The starting design was a 93-residue minibinder that laid its fourth strand and first helix against an arginine repressor from Phycisphaerales.

Target (possibly a single domain): MAGKSRRRKKIAELIQSGGVRSQLQLRELLLSEGIDATQATISRDLHDLAVSKGPDGYTINNNHVAAPPASEKTVERAIAEHLTDARQAGNLAVLRTGPGHAQALAWQLDRWNEPEIVGTIAGDDTIFIAARDPRRAEQLIKRFRTMAGIES

Starting binder: SETVVIREGDAVAVVERVGDTLSLEARSRAADPPSGFRARHIGFESEDPEEREEKKRALRVLIAAAKVLLRRYSPRARRVGEAGLDVMEELLQ

Here is the predicted structure of the unmutated complex.
């Protein structure tokens, strides 16, 4: 079997698992899998695989249509589905989810473009969200708890 | 724009800066805990210089908290993730 076929299969697997946002990142991931490809080769592979780059990184099977930013309703639904607790730590909102669900929720938060969110970091079951100050963090937590149906 | 890649075996962290936006994606293979570690859309742009510095301070707190999360990971994944977070902190300055 030609290495081109193996390389393209691995590219598709990596993109479908999510979180690939640049060709440099893709090249490094391929290298960690034992596949050494140039940026030019990767660019041609992405084109041939009909990969597109949307707000959430590279995608396949979306007919090259970028996903729109998340509406507040979409974020509210994701929070209601995944969020189990939200607590304050200074200027941070600390969100808890079930195991493995933090990434899905964080993906929606990233697409929301809420100006009160300065940044997010997500692990497996925890998301840290930074606000500019503790008062703003408190307001975000109240919004999240209301969206999740969690009493104060 | 600026990109930094940190790799140790099958653990990889990629840190990018585009203007006043930073991102980090850290992953490792199946031998470590399965979840990735991701910092997405960390921005500190503002027309007001004081607000910009306020955002940078908030992001430094976020980075420090994220290092605590990494304690749940294998030693290799933790080292790579922490190195990525250190790069983010330096780019923030």
């Amino acid at each position: 079997m030609a290495g081109k076929s193996r390389r393209r299969k691995k590219i598709a697997e990596l993109i479908q698992s999510g979180g690939v946002r640049s060709q440099l990142q893709l090249r490094e991931l391929l290298l960690s899998e034992g596949i050494d490809a140039t940026q030019a080769t990767i660019s041609r592979d992405l084109h041939d695989l009909a990969v597109s780059k949307g707000p959430d990184g590279y995608t396949i099977n979306n007919n090259h249509v970028a996903a729109p930013p998340a509406s507040e309703k979409t974020v509210e639904r994701a929070i209601a589905e995944h969020l189990t607790d939200a607590r304050q730590a200074g200027n941070l909102a600390v969100l808890r989810t079930g195991p493995g669900h933090a990434q899905a929720l964080a993906w929606q938060l990233d697409r929301w473009n809420e100006p009160e969110i300065v940044g997010t970091i997500a692990g497996d079951d925890t998301i840290f969200i930074a606000a500019r100050d503790p008062r703003r963090a408190e307001q975000l937590i109240k919004r999240f708890r209301t969206m999740a149906g969690i009493e104060s | 724009s600026e990109t930094v890649v940190i790799r140790e075996g099958d653990a990889v962290a990629v840190v990018e800066r585009v203007g006043d936006t930073l991102s980090l994606e850290a992953r490792s293979r199946a031998a470590d805990p399965p979840s990735g570690f991701r910092a997405r859309h960390i921005g500190f742009e503002s027309e007001d210089p004081e607000e910009r510095e306020e955002k940078k301070r908030a992001l430094r707190v976020l980075i420090a908290a994220a290092k605590v999360l990494l304690r749940r990971y294998s030693p290799r994944a933790r080292r790579v993730g922490e190195a990525g977070l250190d790069v983010m902190e330096e780019l923030l300055q």

Strand 4 made backbone hydrogen bonds to target V118 and A122. Helix 1 covered the neighbouring hydrophobic surface, with binder L62 among target L92, G119, T120, I121, F128 and A130. Binder V5 and R7 reached a separate helix around target E28. All structures and effects on binding here are computed guesses, and nothing was measured. Residues belong to the binder unless marked as the target's, and the baseline is the best design so far.

Trial 1 tried V5->N and R29->N, with no real difference expected in binding. Position 5 left target L24 and E28, position 29 left target E33, and the binder moved, breaking R7's salt bridge to target E28. These outlying contacts seemed dispensable.

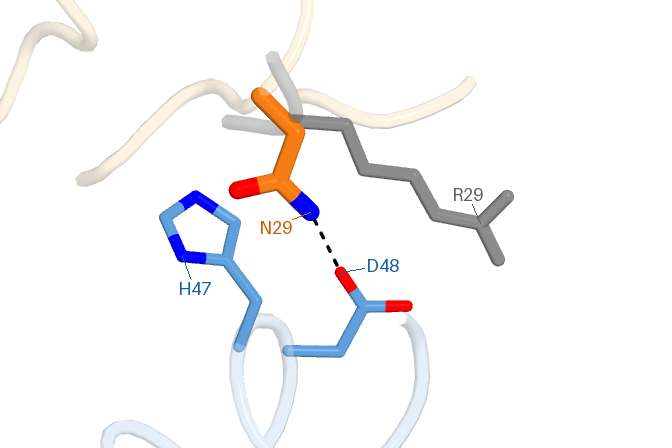
R29->N near target H47 and D48, with the old side chain gray, the new one orange and target residues blue. In every panel, a dashed line is a polar contact in that particular model; a bond that most other predictions lack is treated as absent in the text.

Trial 2, V61->A with A65->I, was expected to give a much weaker binder. In helix 1, alanine gave up valine's contact with target L92, while isoleucine reached it in addition to target F128. The binder repositioned, suggesting that bulk could not simply be moved one turn along.

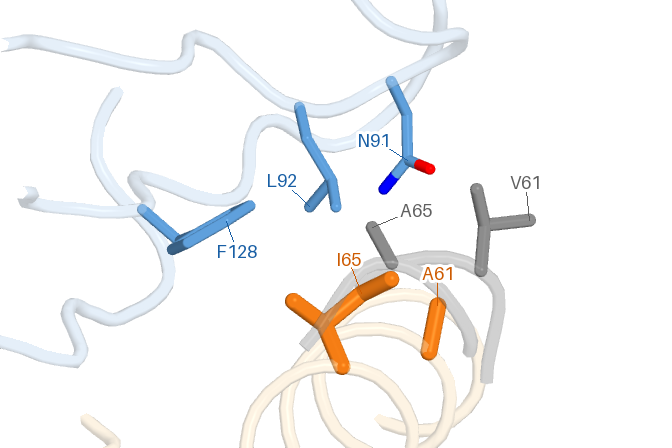
A65->I and V61->A with target N91, L92 and F128.

Trial 3 combined S35->Q and R38->T, and expected binding held level. Loop position 35 lost a faint touch on target D124. Threonine kept the backbone bond to target A122 and traded the salt bridge with target D110 for a hydrogen bond to target Q103, which may have compensated.

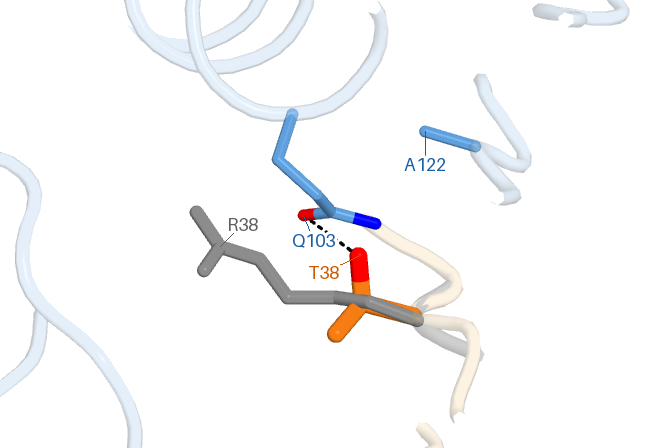
R38->T with target Q103 and A122.

With F37->V and L62->R, trial 4 was expected to be a far weaker binder. No reliable placement emerged. Both original residues had touched target I121, and a charge at the hydrophobic centre was probably costly, though losing the ring could also have mattered.

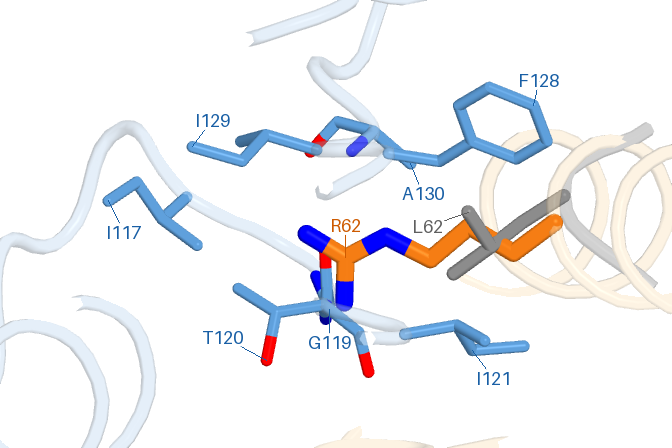
L62->R, overlaid on the earlier pose, with target residues including I121, F128 and A130.

Trial 5 paired V5->M with L62->H and was expected to bind much more weakly. Again the complex could not be modelled with confidence. Since position 5 had tolerated asparagine, the likelier cause was a polar ring replacing leucine against the target's sheet.

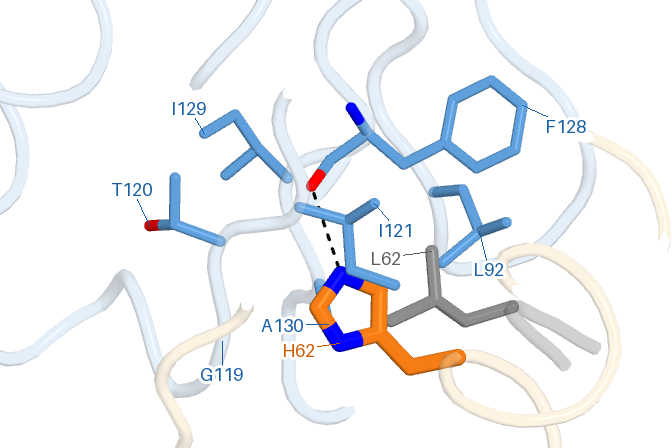
L62->H with target residues including L92, I121 and F128.

In trial 6, V5->L and K55->L gave what was expected to be a much weaker binder. L5 touched target E28 but no longer L24. In helix 1, L55 kept lysine's contacts with target V118 and R132. However, G43's backbone bond to target V118 and E54's salt bridge to target R132 disappeared, perhaps reflecting a poorer fit nearby.

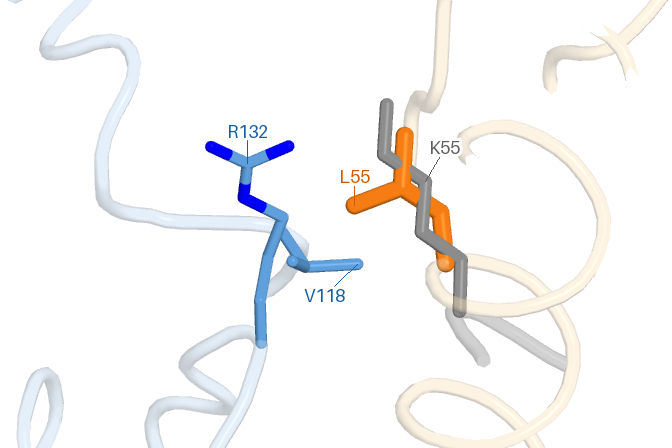
K55->L with target V118 and R132.

Trial 7 introduced V18->E and A66->G, was expected to be a far stronger binder, and became the baseline. Position 18, in strand 2, had no lasting target contact either way. In helix 1, alanine had rested on target I121, whereas glycine only grazed target I121 and F128. Removing the methyl may have eased crowding, but the contacts did not explain the gain or single out either change.

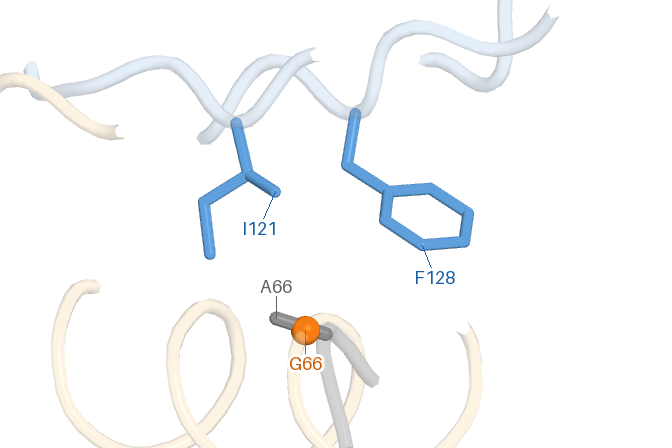
A66->G with target I121 and F128.

Trial 8 tested R38->F and I63->L, and a much weaker binder was expected. Phenylalanine kept the backbone bond to target A122 but lost contact with target Q103, and the binder shifted. Position 63 still only brushed target I121. An aromatic ring may have suited the polar surroundings of position 38 poorly.

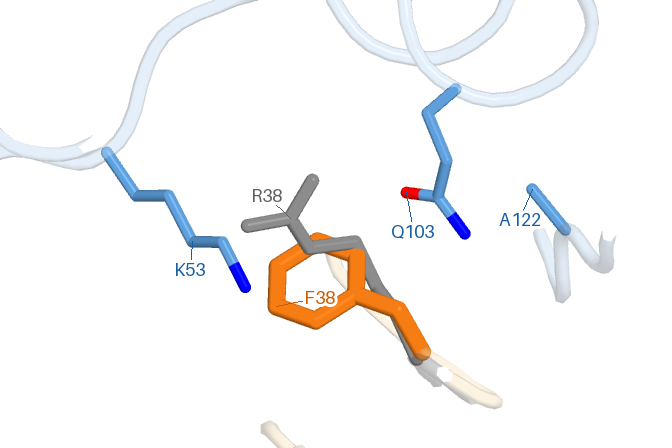
R38->F with target K53, Q103 and A122.

E51->Y and L59->I, in trial 9, left expected binding about the same. Tyrosine lay against target R132 as glutamate had, and isoleucine preserved the hydrophobic contact with target V118. Both helix positions apparently had some latitude.

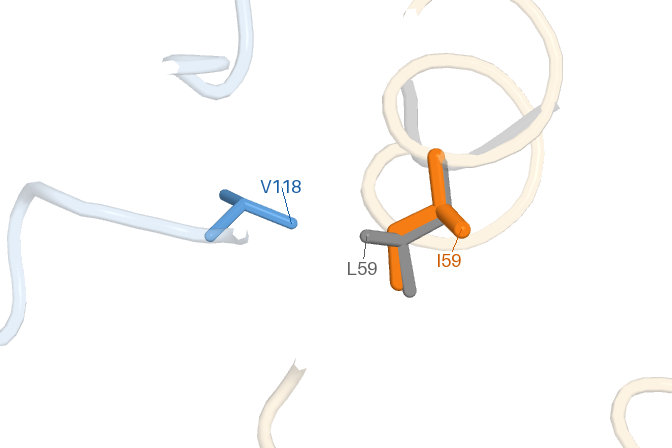
L59->I with target V118.

Trial 10 brought H41->Q and L62->F and was expected to be a far weaker binder. Position 41 stayed in light contact with target V118 and G119, but F62 lost target L92 and F128. Together with the arginine and histidine variants, this suggested that leucine's shape mattered as well as its hydrophobicity.

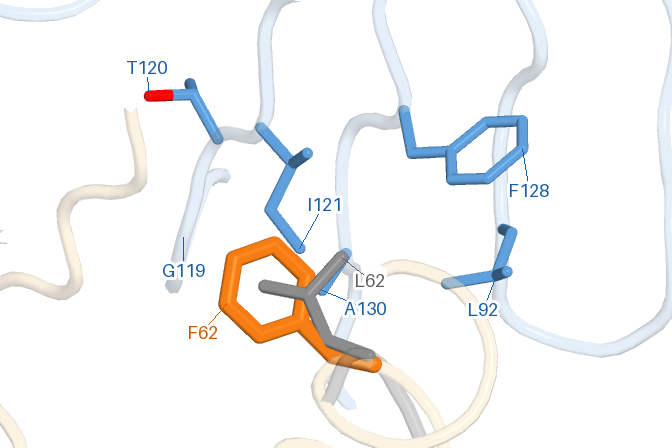
L62->F with target residues including L92, I121 and F128.

For trial 11, A39->K plus E51->K, a much weaker binder was expected. In strand 4, K39 gave up alanine's contact with target I121 and only skimmed target D110. K51 drew away from target R132, plausibly through charge repulsion. The binder moved, separating L62 from target L92 and L69 from target F128.

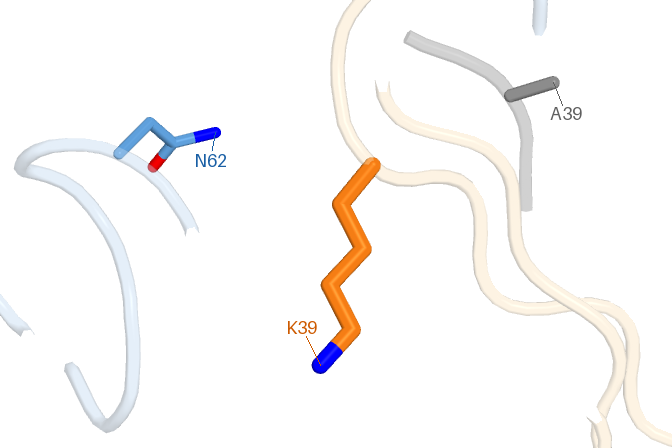
A39->K with target N62.

Trial 12, A39->Q with Y73->Q, was expected to be a weaker binder. Q39 had only glancing contact with target I121 and D110, and loop position 73 lost its slight touch on target G123 and D124. As with lysine, a long polar side chain seemed a poor substitute for the snug methyl at 39.

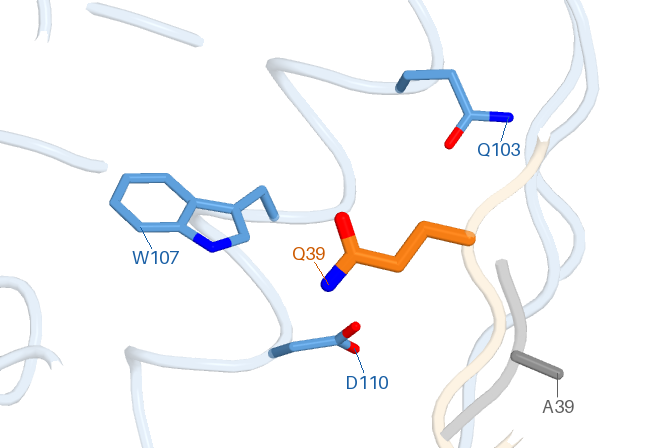
A39->Q with target Q103, W107 and D110.

Trial 13 made R38->K and A58->Q, giving what was expected to be a far weaker binder. Lysine kept arginine's contacts and added a salt bridge to target D110. Q58 hydrogen-bonded to the backbone of target R132, which alanine had only grazed. Yet E54 and K55 lost their interactions with that arginine, and L62 left target L92, so glutamine may have wedged helix 1 away.

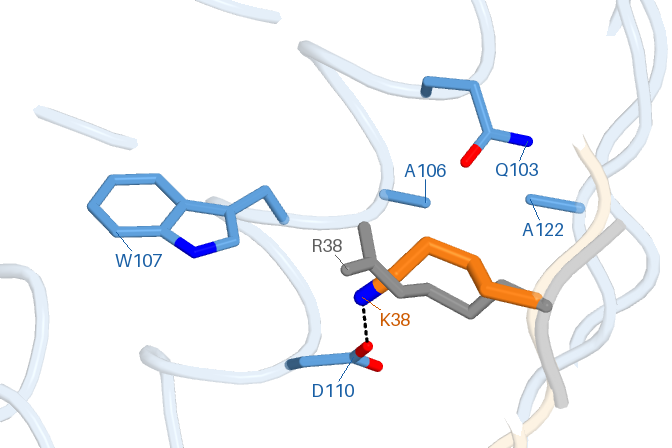
R38->K with target residues including Q103, D110 and A122.

Trial 14, H41->F with E90->A, was expected to be a stronger binder and took over as the baseline. Like histidine, F41 only brushed target V118 and G119, while position 90 in helix 2 stayed off the interface. T3 gained contact with target L24, and V14 with target Q25. The benefit may have been indirect, and its source remained unclear.

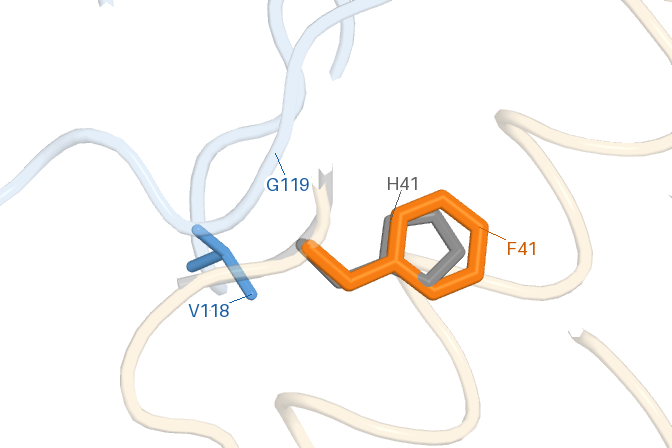
H41->F with target V118 and G119.

Trial 15 tried R40->Q and I42->F, with expected binding essentially unchanged. Both positions kept their backbone bonds, to target T120 and V118 respectively, and Q40 still touched target D110. The ring added contacts with target D110, I117, V118 and G119, but the pair showed no net benefit.

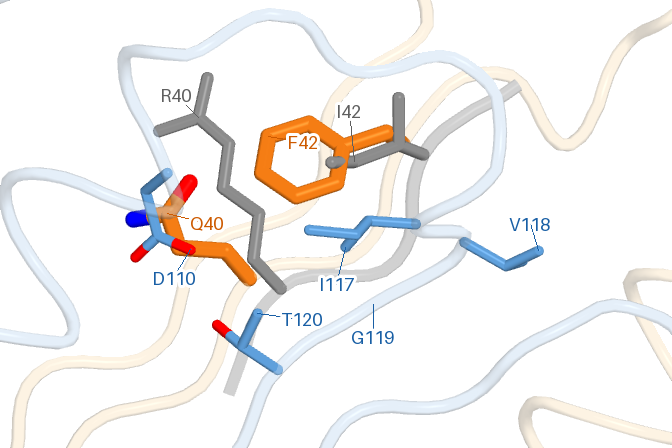
R40->Q and I42->F with target D110, I117, V118, G119 and T120.

After R40->L and E51->Q in trial 16, a binder of similar strength was expected. Leucine retained the contact with target D110 and the backbone bond to target T120, and glutamine stayed against target R132. Neither original charge appeared necessary.

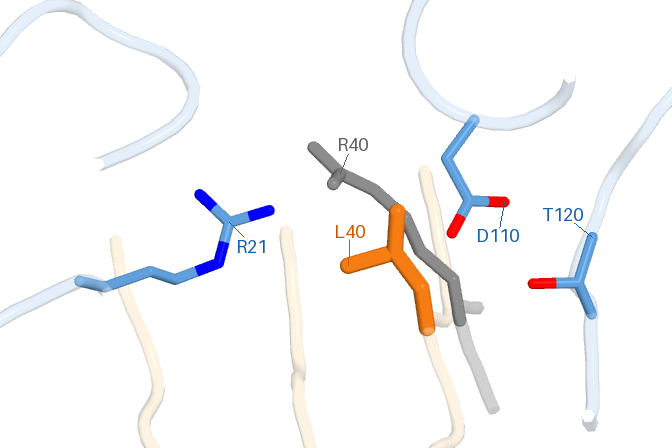
R40->L with target R21, D110 and T120.

Trial 17 combined R27->K and R29->G and was expected to bind about as well as the baseline. In strand 3, position 27 exchanged a light touch on target L29 for contact with target L14. Glycine removed the salt bridge to target E33, again suggesting that this edge contributed little.

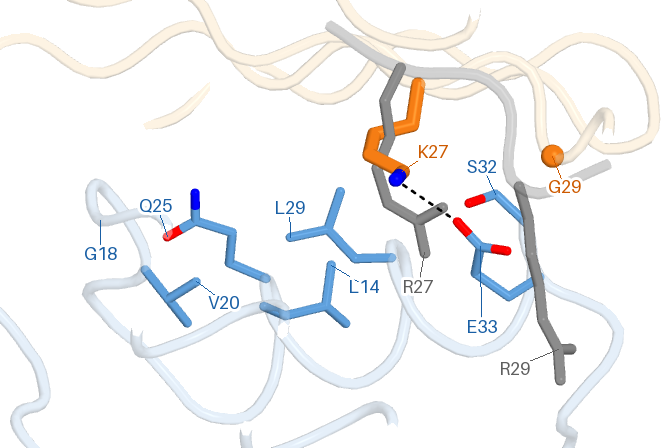
R27->K and R29->G with target residues including L14, L29 and E33.

Trial 18, E25->D with R38->T, made no appreciable difference to expected binding. Position 25 remained clear of the target. Threonine gave up arginine's salt bridge to target D110 and its contact with target W107, but again hydrogen-bonded to target Q103 and kept the backbone bond to target A122.

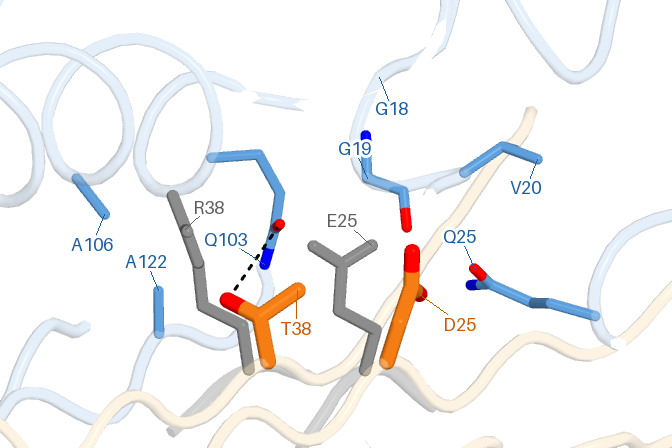
R38->T and E25->D with target residues including Q25, Q103 and A122.

The best design was that of trial 14, carrying V18->E, A66->G, H41->F and E90->A. It had a confidently modelled interface and was expected to be a far stronger binder than the start.

Final binder: SETVVIREGDAVAVVEREGDTLSLEARSRAADPPSGFRARFIGFESEDPEEREEKKRALRVLIAAGKVLLRRYSPRARRVGEAGLDVMEALLQ

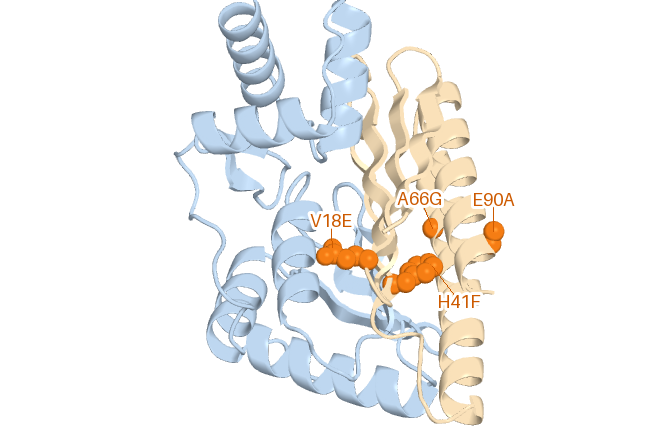
The final complex, with the target pale blue, the binder pale orange and the changed side chains as orange spheres.

The predictions favored a binder whose strand pairs with target V118, T120 and A122 through the backbone of positions 42, 40 and 38, beside a helix fitted closely to target L92, I121 and F128. That fit appeared to call for leucine at 62, alanine at 39 and 58, and the original V61 and A65. G66 and F41 belonged to the favored design, though each arrived with a second change. Position 38 accepted arginine or threonine, and positions 29, 40, 42, 51 and 59 allowed some variety. The predictions argued against charged or aromatic residues at 62, long polar ones at 39 or 58, and possibly a positive charge facing target R132 from 51. Above all, they discouraged adding contacts at the expense of the helix's fit against the target's sheet.